# Editing a minibinder against the TipAS antibiotic-recognition domain

The target is a TipAS antibiotic-recognition domain-containing protein from Bacillota.

Target sequence: MDFKAFDTRKIDEYRKQAKEQWGQTPAWKEYEEKSKGRTKEDEKQLGNDIMQLFVEFGAMKEMDPASEEVQKQVAKLQQLITDTCYICTNEILFGLGQMYAAGGDFTTNIDAVGGEGTAVFSAEAIKIYCGK

Starting binder sequence: NEKEKKVKKLKKQAEDIIKFVKKVKKDLKGNADKAEVFFFLMFFQQLFMPLLVELKKYSKNKKEFEKISKKLMKKMAKV

Predicted structure:
């Protein structure tokens, strides 16, 4: 987290607890394979990369969400999740968009990064991308 | 039957993730910055969304899946 120092020790503790509870699920197994060899510095960069994606979505808020440029941004988000966590199908991606715009902390934190309305804009762009 | 057992198990796993997130959020209260929260949200997506999508495979029909997933998504949004 190059924007601000990010204490990965807390996240490592939570990840260990989560592994104890959900480590046998297919999703966790995909994550472990994708994260193999990942350093703490790589994880910091990953968090910054995701934040940057939403900074970029926020800068596009005045654009047509169906435009080629915005749809390429959605593809970047999908590819980042696929490369780093699990195969992010359009079905998963559509669900993520709904969660981003559902209100609560997901919406608040995305909007804090990209500006007000970023989460809703991202969700609309994602919905179009997934053919919904 | 086996599909019904799987749905029940996946629903329970999703509910347990919601409880886990509430616990972690409470632990982070007052000390999180934007980057820490964003990384936490991403980590959380790794656990929650794939379970919901897998639930679709085992749900009896589209209506059952939509009812369960909408309820879980609402619970998560309150966290």
């Amino acid at each position: 987290m190059d924007f601000k120092a990010f204490d990965t020790r807390k996240i490592d503790e939570y990840r260990k607890q989560a592994k104890e509870q959900w480590g046998q699920t297919p999703a966790w197994k995909e994550y472990e394979e994708k994260s193999k060899g990942r350093t703490k510095e790589d994880e910091k960069q990953l968090g910054n990369d995701i934040m940057q994606l939403f900074v970029e979505f926020g800068a596009m808020k005045e654009m047509d969400p169906a435009s080629e440029e915005v749809q390429k941004q959605v593809a970047k988000l999908q590819q980042l999740i696929t490369d780093t966590c699990y195969i992010c199908t359009n079905e998963i991606l559509f669900g993520l968009g709904q969660m981003y715009a559902a209100g609560g902390d997901f919406t608040t934190n995305i909007d804090a990064v990209g500006g007000e309305g970023t989460a809703v804009f991202s969700a609309e762009a994602i919905k179009i991308y997934c053919g919904k | 039957n086996e599909k019904e057992k799987k749905v029940k198990k996946l629903k329970k796993q999703a509910e347990d993730i919601i409880k886990f997130v509430k616990k972690v959020k409470k632990d982070l209260k007052g000390n999180a910055d934007k980057a820490e929260v964003f990384f936490f949200l991403m980590f959380f997506q790794q656990l929650f969304m794939p379970l919901l999508v897998e639930l679709k495979k085992y749900s009896k029909n589209k209506k059952e899946f939509e009812k369960i997933s909408k309820k879980l998504m609402k619970k998560m949004a309150k966290v």

All structures and binding outcomes here come from computation, and none has been measured.

## 1. Q45M

Q45M, in the binder's second helix, is predicted to impair binding. The original Gln45 rests against target Leu96 and Tyr100, hydrogen bonds to Tyr100, and makes a backbone hydrogen bond with Tyr86. Methionine finds hydrophobic partners in target Leu96, Met99 and Phe106 but keeps neither bond, and the new packing probably fails to repay that loss. The starting design stays.

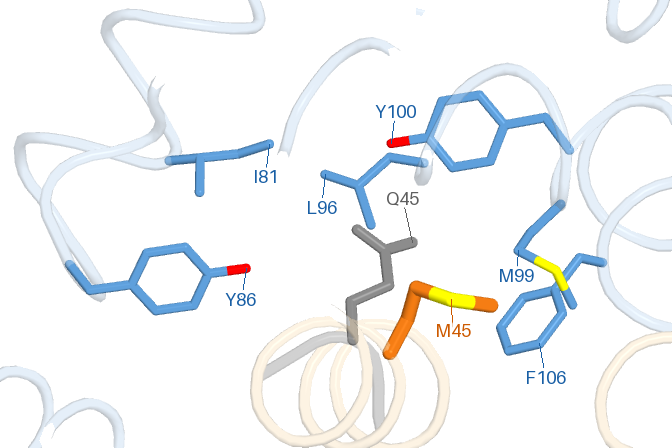
Q45M with the old side chain in gray, the new one in orange, and target residues including Tyr86, Leu96, Met99 and Tyr100 in blue. The close-ups each come from a single predicted structure, whose polar contacts are dashed; the text goes by what most predictions agree on, which may be fewer bonds.

## 2. D27V+F38W+Q46I

Together, D27V+F38W+Q46I leave predicted binding about the same. In the binder's first helix, Val27 gives up aspartate's hydrogen bond to target Tyr14 and lies against Tyr14 and Lys10. In the second, Trp38 covers the same target patch as phenylalanine, including Ile50, Met51 and Phe54, while Ile46 trades target Tyr31 and Cys85 for Ile81 and Tyr86. Gains and losses may cancel, and none of the edits is kept.

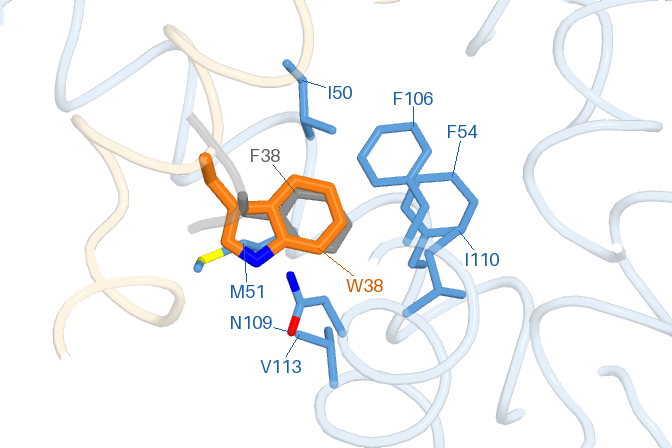
F38W beside target Ile50, Met51, Phe54, Asn109, Ile110 and Val113.

## 3. V24I

V24I is predicted to make little difference to binding. Valine and isoleucine at this first-helix position both touch target Tyr14. The extra carbon reaches no new partner, so it seems to have little to offer, and valine stays.

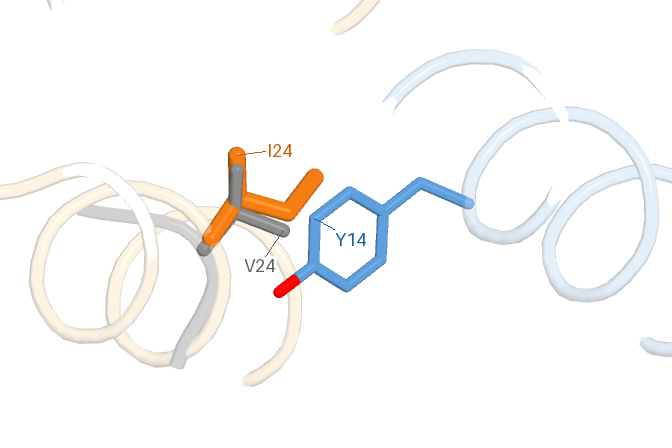
V24I next to target Tyr14.

## 4. A35M+E36F+L47Y

The second-helix combination A35M+E36F+L47Y is predicted to impair binding. Binder Tyr47 keeps leucine's contact with target Trp28, adds Ala18 and Trp22, and hydrogen bonds to the backbone of Lys19. Binder Met35 reaches target Ile11, but Phe36 only grazes the target, leaving a greasy ring with little to cover.

Meanwhile, binder Phe38 loses target Ile50 and Met51. That disruption may outweigh the new contacts, though no single edit can be blamed. All are dropped.

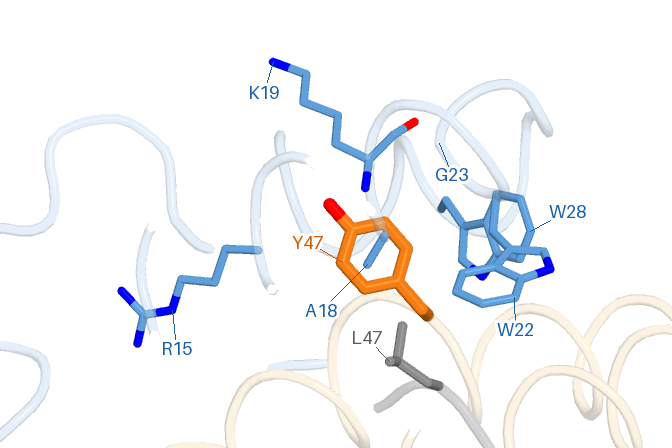
L47Y among target Ala18, Lys19, Trp22 and Trp28.

## 5. L28D+L47R

Introducing charges with L28D+L47R is predicted to impair binding. Binder Leu28 lies against target Lys10 and Tyr14, which the shorter aspartate hardly reaches. Binder Arg47 extends beyond target Trp28 to Tyr31 and Tyr86, the binder shifts its position, and its Asp27 lets go of target Tyr14. Charged groups plausibly fit poorly where these leucines supplied nonpolar packing, and both leucines remain.

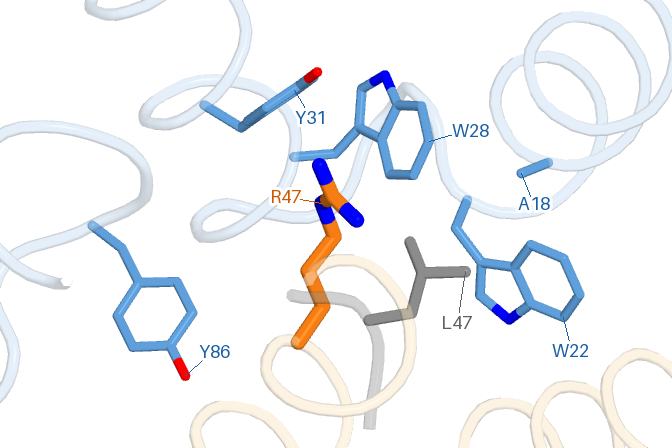
L47R with target Trp22, Trp28, Tyr31 and Tyr86.

## 6. D33N+K34P

D33N+K34P, where a binder loop enters the second helix, is predicted to impair binding. Binder residue 33 loses its faint contact with target Lys4, while Pro34 settles against target Met51, which lysine only brushed. These small changes do not clearly explain the result, although removing charges and restricting the backbone could both matter. The pair is discarded.

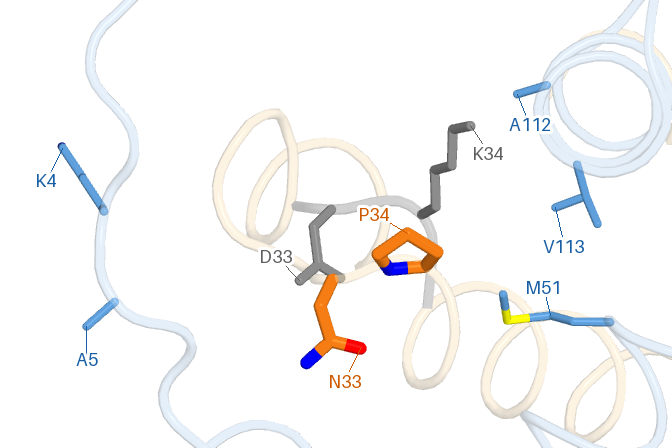
D33N+K34P near target Lys4, Met51, Ala112 and Val113.

## 7. V24A

Trimming a side chain with V24A is predicted to improve binding. Alanine still touches target Tyr14, while binder Leu28 gains target Ile11 and binder Ala35 gains target Gly47. Since the larger isoleucine brought no benefit, a reasonable inference is that a small residue here lets the neighboring surfaces settle together. V24A is carried forward in the best design so far.

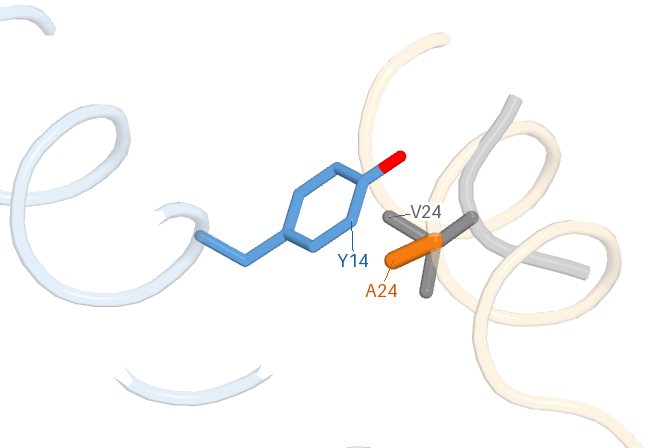
V24A next to target Tyr14.

## 8. D33N

Made alone on the Ala24 design, D33N is predicted to impair binding. In this background, binder Asp33 forms a salt bridge with target Lys44. Asparagine has a similar shape but no charge, and it lies against target Phe6 instead. Losing the charge pair is the likely cost, so aspartate is retained.

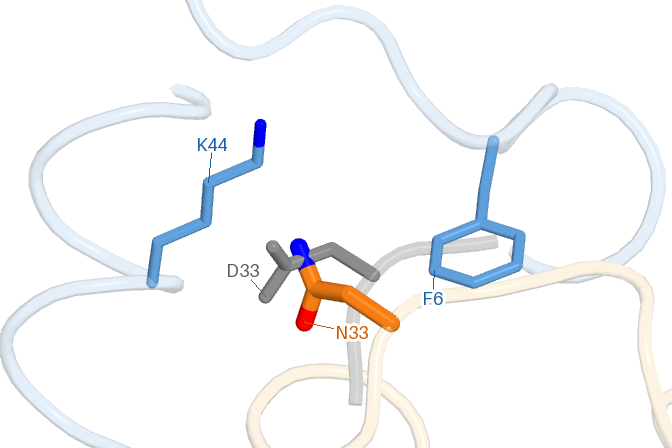
D33N with target Phe6 and Lys44.

## 9. M42H

M42H, midway along the second helix, is predicted to impair binding. Binder Met42 touches target Phe106. Histidine keeps that contact, adds target Ile50 and Ile81, and hydrogen bonds to Tyr100, so the contacts alone do not explain the outcome. One possibility is that burying a polar ring costs more than it returns in this particular design. Methionine stays.

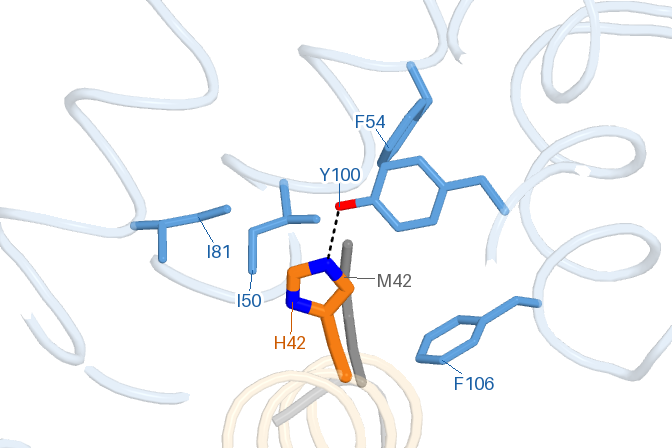
M42H among target Ile50, Ile81, Tyr100 and Phe106.

## 10. K3D

Near the binder's amino terminus, the charge reversal K3D is predicted to impair binding. Neither lysine nor aspartate holds a consistent contact with the target. Distant contacts change, with binder Phe44 losing target Trp28, for example, but there is no direct explanation at the edited site. The edit is set aside.

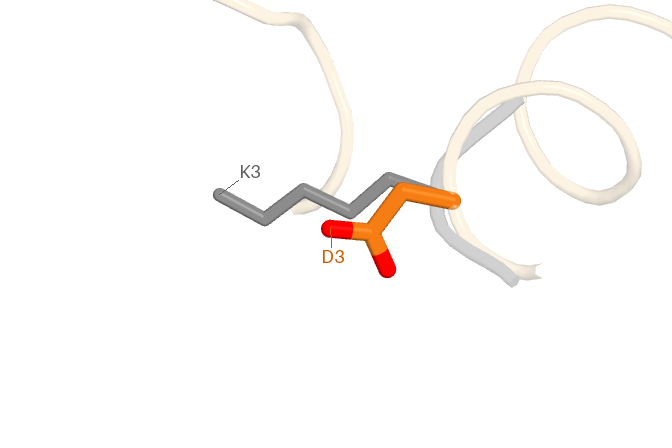
K3D, with no target residue close enough to be drawn.

## 11. K25Y+A35F

K25Y+A35F adds aromatic rings to the first and second helices and is predicted to impair binding. Binder Lys25 has a salt bridge with target Asp105, which tyrosine replaces with a hydrogen bond. Binder Phe35 stays on target Gly47 but exchanges Lys44 for Met51, and binder Asp33 also stops packing against Lys44. Either the lost charge pair or the added bulk could be responsible, and neither edit is kept.

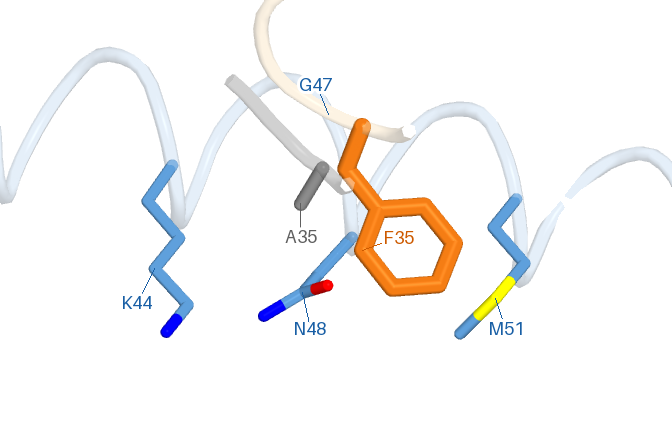
A35F beside target Lys44, Gly47, Asn48 and Met51.

## 12. N31Q+L47Y

Relative to the best design so far, N31Q+L47Y is predicted to impair binding. Binder loop residue 31 only skims the target in either form. Binder Leu47 touches target Ala27 and Trp28, whereas tyrosine keeps only Trp28.

Each replacement of Leu47 has now come with poorer predicted binding, which suggests that leucine suits the site, but each has also come with other edits. This pair is dropped too.

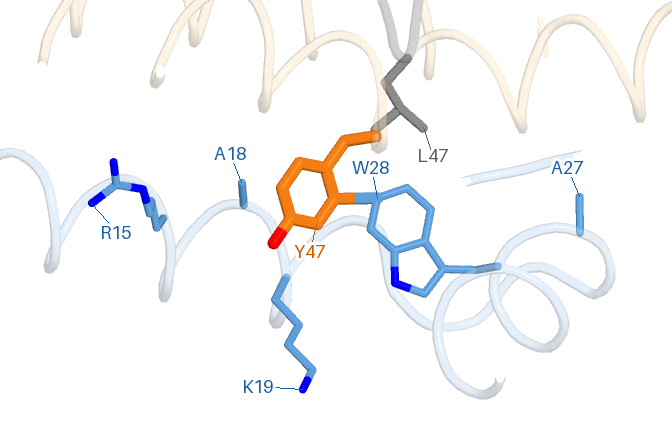
L47Y near target Ala18, Lys19, Ala27 and Trp28.

## 13. P50I+V79I

The pair P50I+V79I is predicted to improve binding. Binder Ile50 keeps proline's contacts with target Ala27 and Tyr86, though not Ile92. At the binder's tail, Ile79 forms a backbone-to-backbone hydrogen bond with target Asp105, which valine scarcely reached. Binder Phe38 also gains target Phe54.

Proline cannot donate a helical backbone hydrogen bond, so replacing it may steady the second helix. That effect cannot be separated from the new bond at the tail, and both edits join V24A.

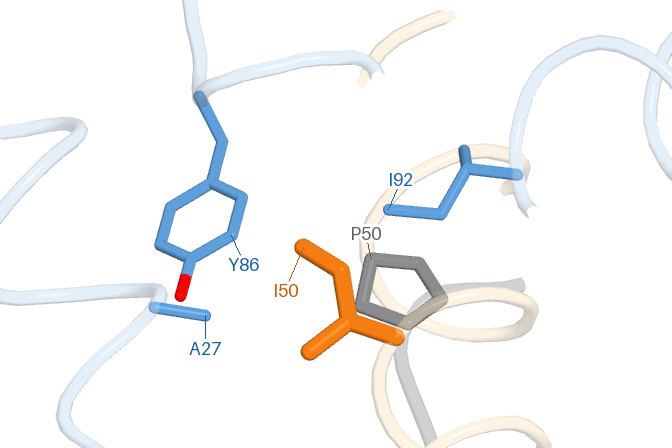
P50I with target Ala27, Tyr86 and Ile92.

## 14. Q46G

Removing a side chain with Q46G is predicted to improve binding. Binder Gln46 sits against target Ile81 and Tyr86, while glycine makes only glancing contact with the target. Elsewhere, binder Met42 now reaches target Ile81, and binder Asp33 recovers the salt bridge to target Lys44 that it lost in the previous trial.

Glycine usually destabilizes a helix, so the space it frees may be what helps here. The bulky isoleucine tried earlier, in a combination that brought no gain, is consistent with that reading. Gly46 is carried forward.

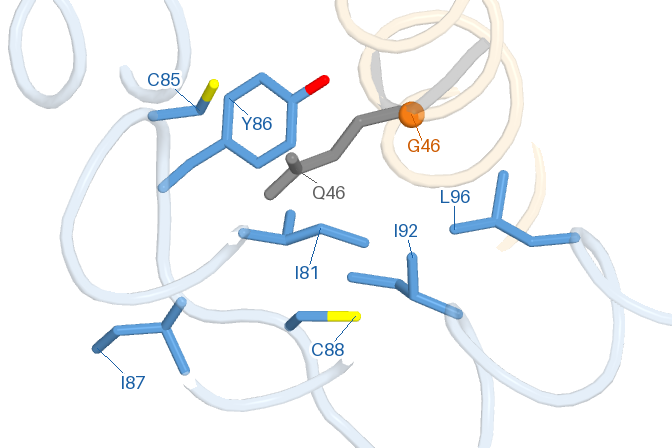
Q46G among target Ile81, Tyr86, Ile92 and Leu96.

## 15. M42H+Q45R+A77M

Applied together, M42H+Q45R+A77M are predicted to improve binding. Binder His42 keeps methionine's contacts with target Ile50 and Ile81, adds Leu96 and Phe106, and hydrogen bonds to Tyr100. Binder Arg45 lies along target Met99 and Phe106, as Gln45 does by this stage, so the hydrogen bonds lost in the first trial are no longer at stake. In the third helix, binder Met77 reaches target Gln98 and Ala102, where alanine touched Met99.

M42H alone was unfavorable in an earlier design. Gly46 may now give the ring room, or the accompanying edits may supply the gain. All three enter the best design so far.

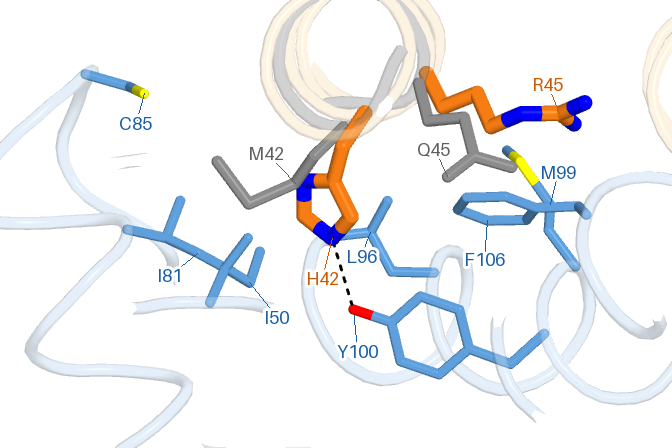
M42H+Q45R with target Ile50, Ile81, Leu96, Met99, Tyr100 and Phe106.

## 16. H42N

With H42N, predicted binding is essentially unchanged. Asparagine preserves the hydrogen bond to target Tyr100 and the contact with Phe106, but no longer reaches Ile50, Ile81 or Leu96. This suggests that histidine's broader packing is dispensable in this setting. His42 stays.

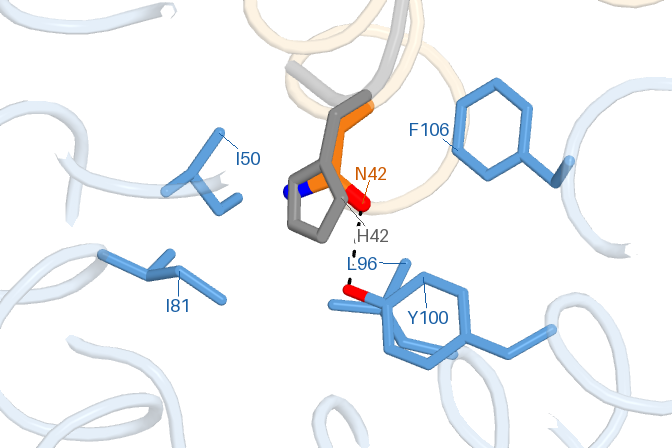
H42N among target Ile50, Ile81, Leu96, Tyr100 and Phe106.

## The final design

The best design overall comes from trial 15 and carries V24A+M42H+Q45R+Q46G+P50I+A77M+V79I. It is predicted to bind far better than the starting design, and its interface is modelled with confidence.

Final binder sequence: NEKEKKVKKLKKQAEDIIKFVKKAKKDLKGNADKAEVFFFLHFFRGLFMILLVELKKYSKNKKEFEKISKKLMKKMMKI

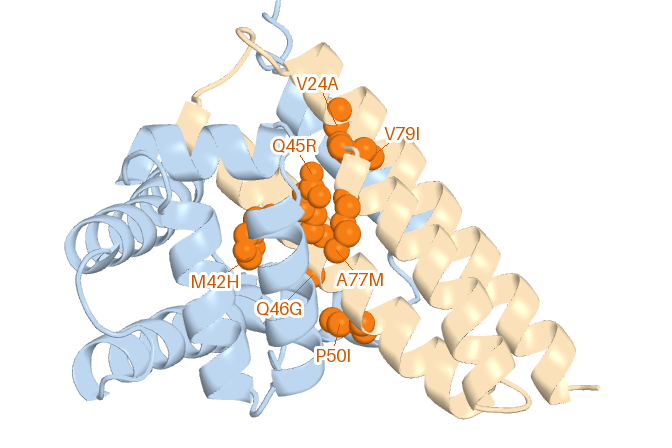
The whole final complex, with the target in pale blue, the binder in pale orange, and side chains that differ from the start as orange spheres.

## What this target wants from a binder

The predictions favor a largely hydrophobic second helix at the center of the interface. Binder Phe38 covers the target patch around Ile50, Met51 and Phe54, while binder Phe43, Phe44 and Leu47 meet the target's aromatic group of Trp22, Trp28, Tyr31 and Tyr86. On one flank, binder Phe20, Leu28 and Phe40 gather around target Tyr14. On the other, binder Met49, Met73 and Met76 meet target Met99. Many of these positions were never edited, so their roles rest on the modelled structure alone.

Among those large residues, the predictions favor small ones at binder positions 24 and 46, namely alanine and glycine. In the final background, binder position 42 accepts histidine or asparagine as a hydrogen-bond partner for target Tyr100. The binder's Arg45, Ile50, Met77 and Ile79 are supported only as parts of combinations.

At the rim, the favored design keeps complementary charges: binder Lys25 by target Asp105, binder Asp33 by target Lys44, binder Glu36 by target Arg9, and binder Lys56 by target Glu91.

The predictions argue against neutralizing the binder's Asp33, reversing the charge of Lys3, or putting methionine in place of a hydrogen-bonded Gln45. More tentatively, they disfavor bulk at binder position 35, aspartate at 28, and tyrosine or arginine at 47. Extra contacts alone are a poor guide, so each side chain is best judged alongside the neighbors it will actually have.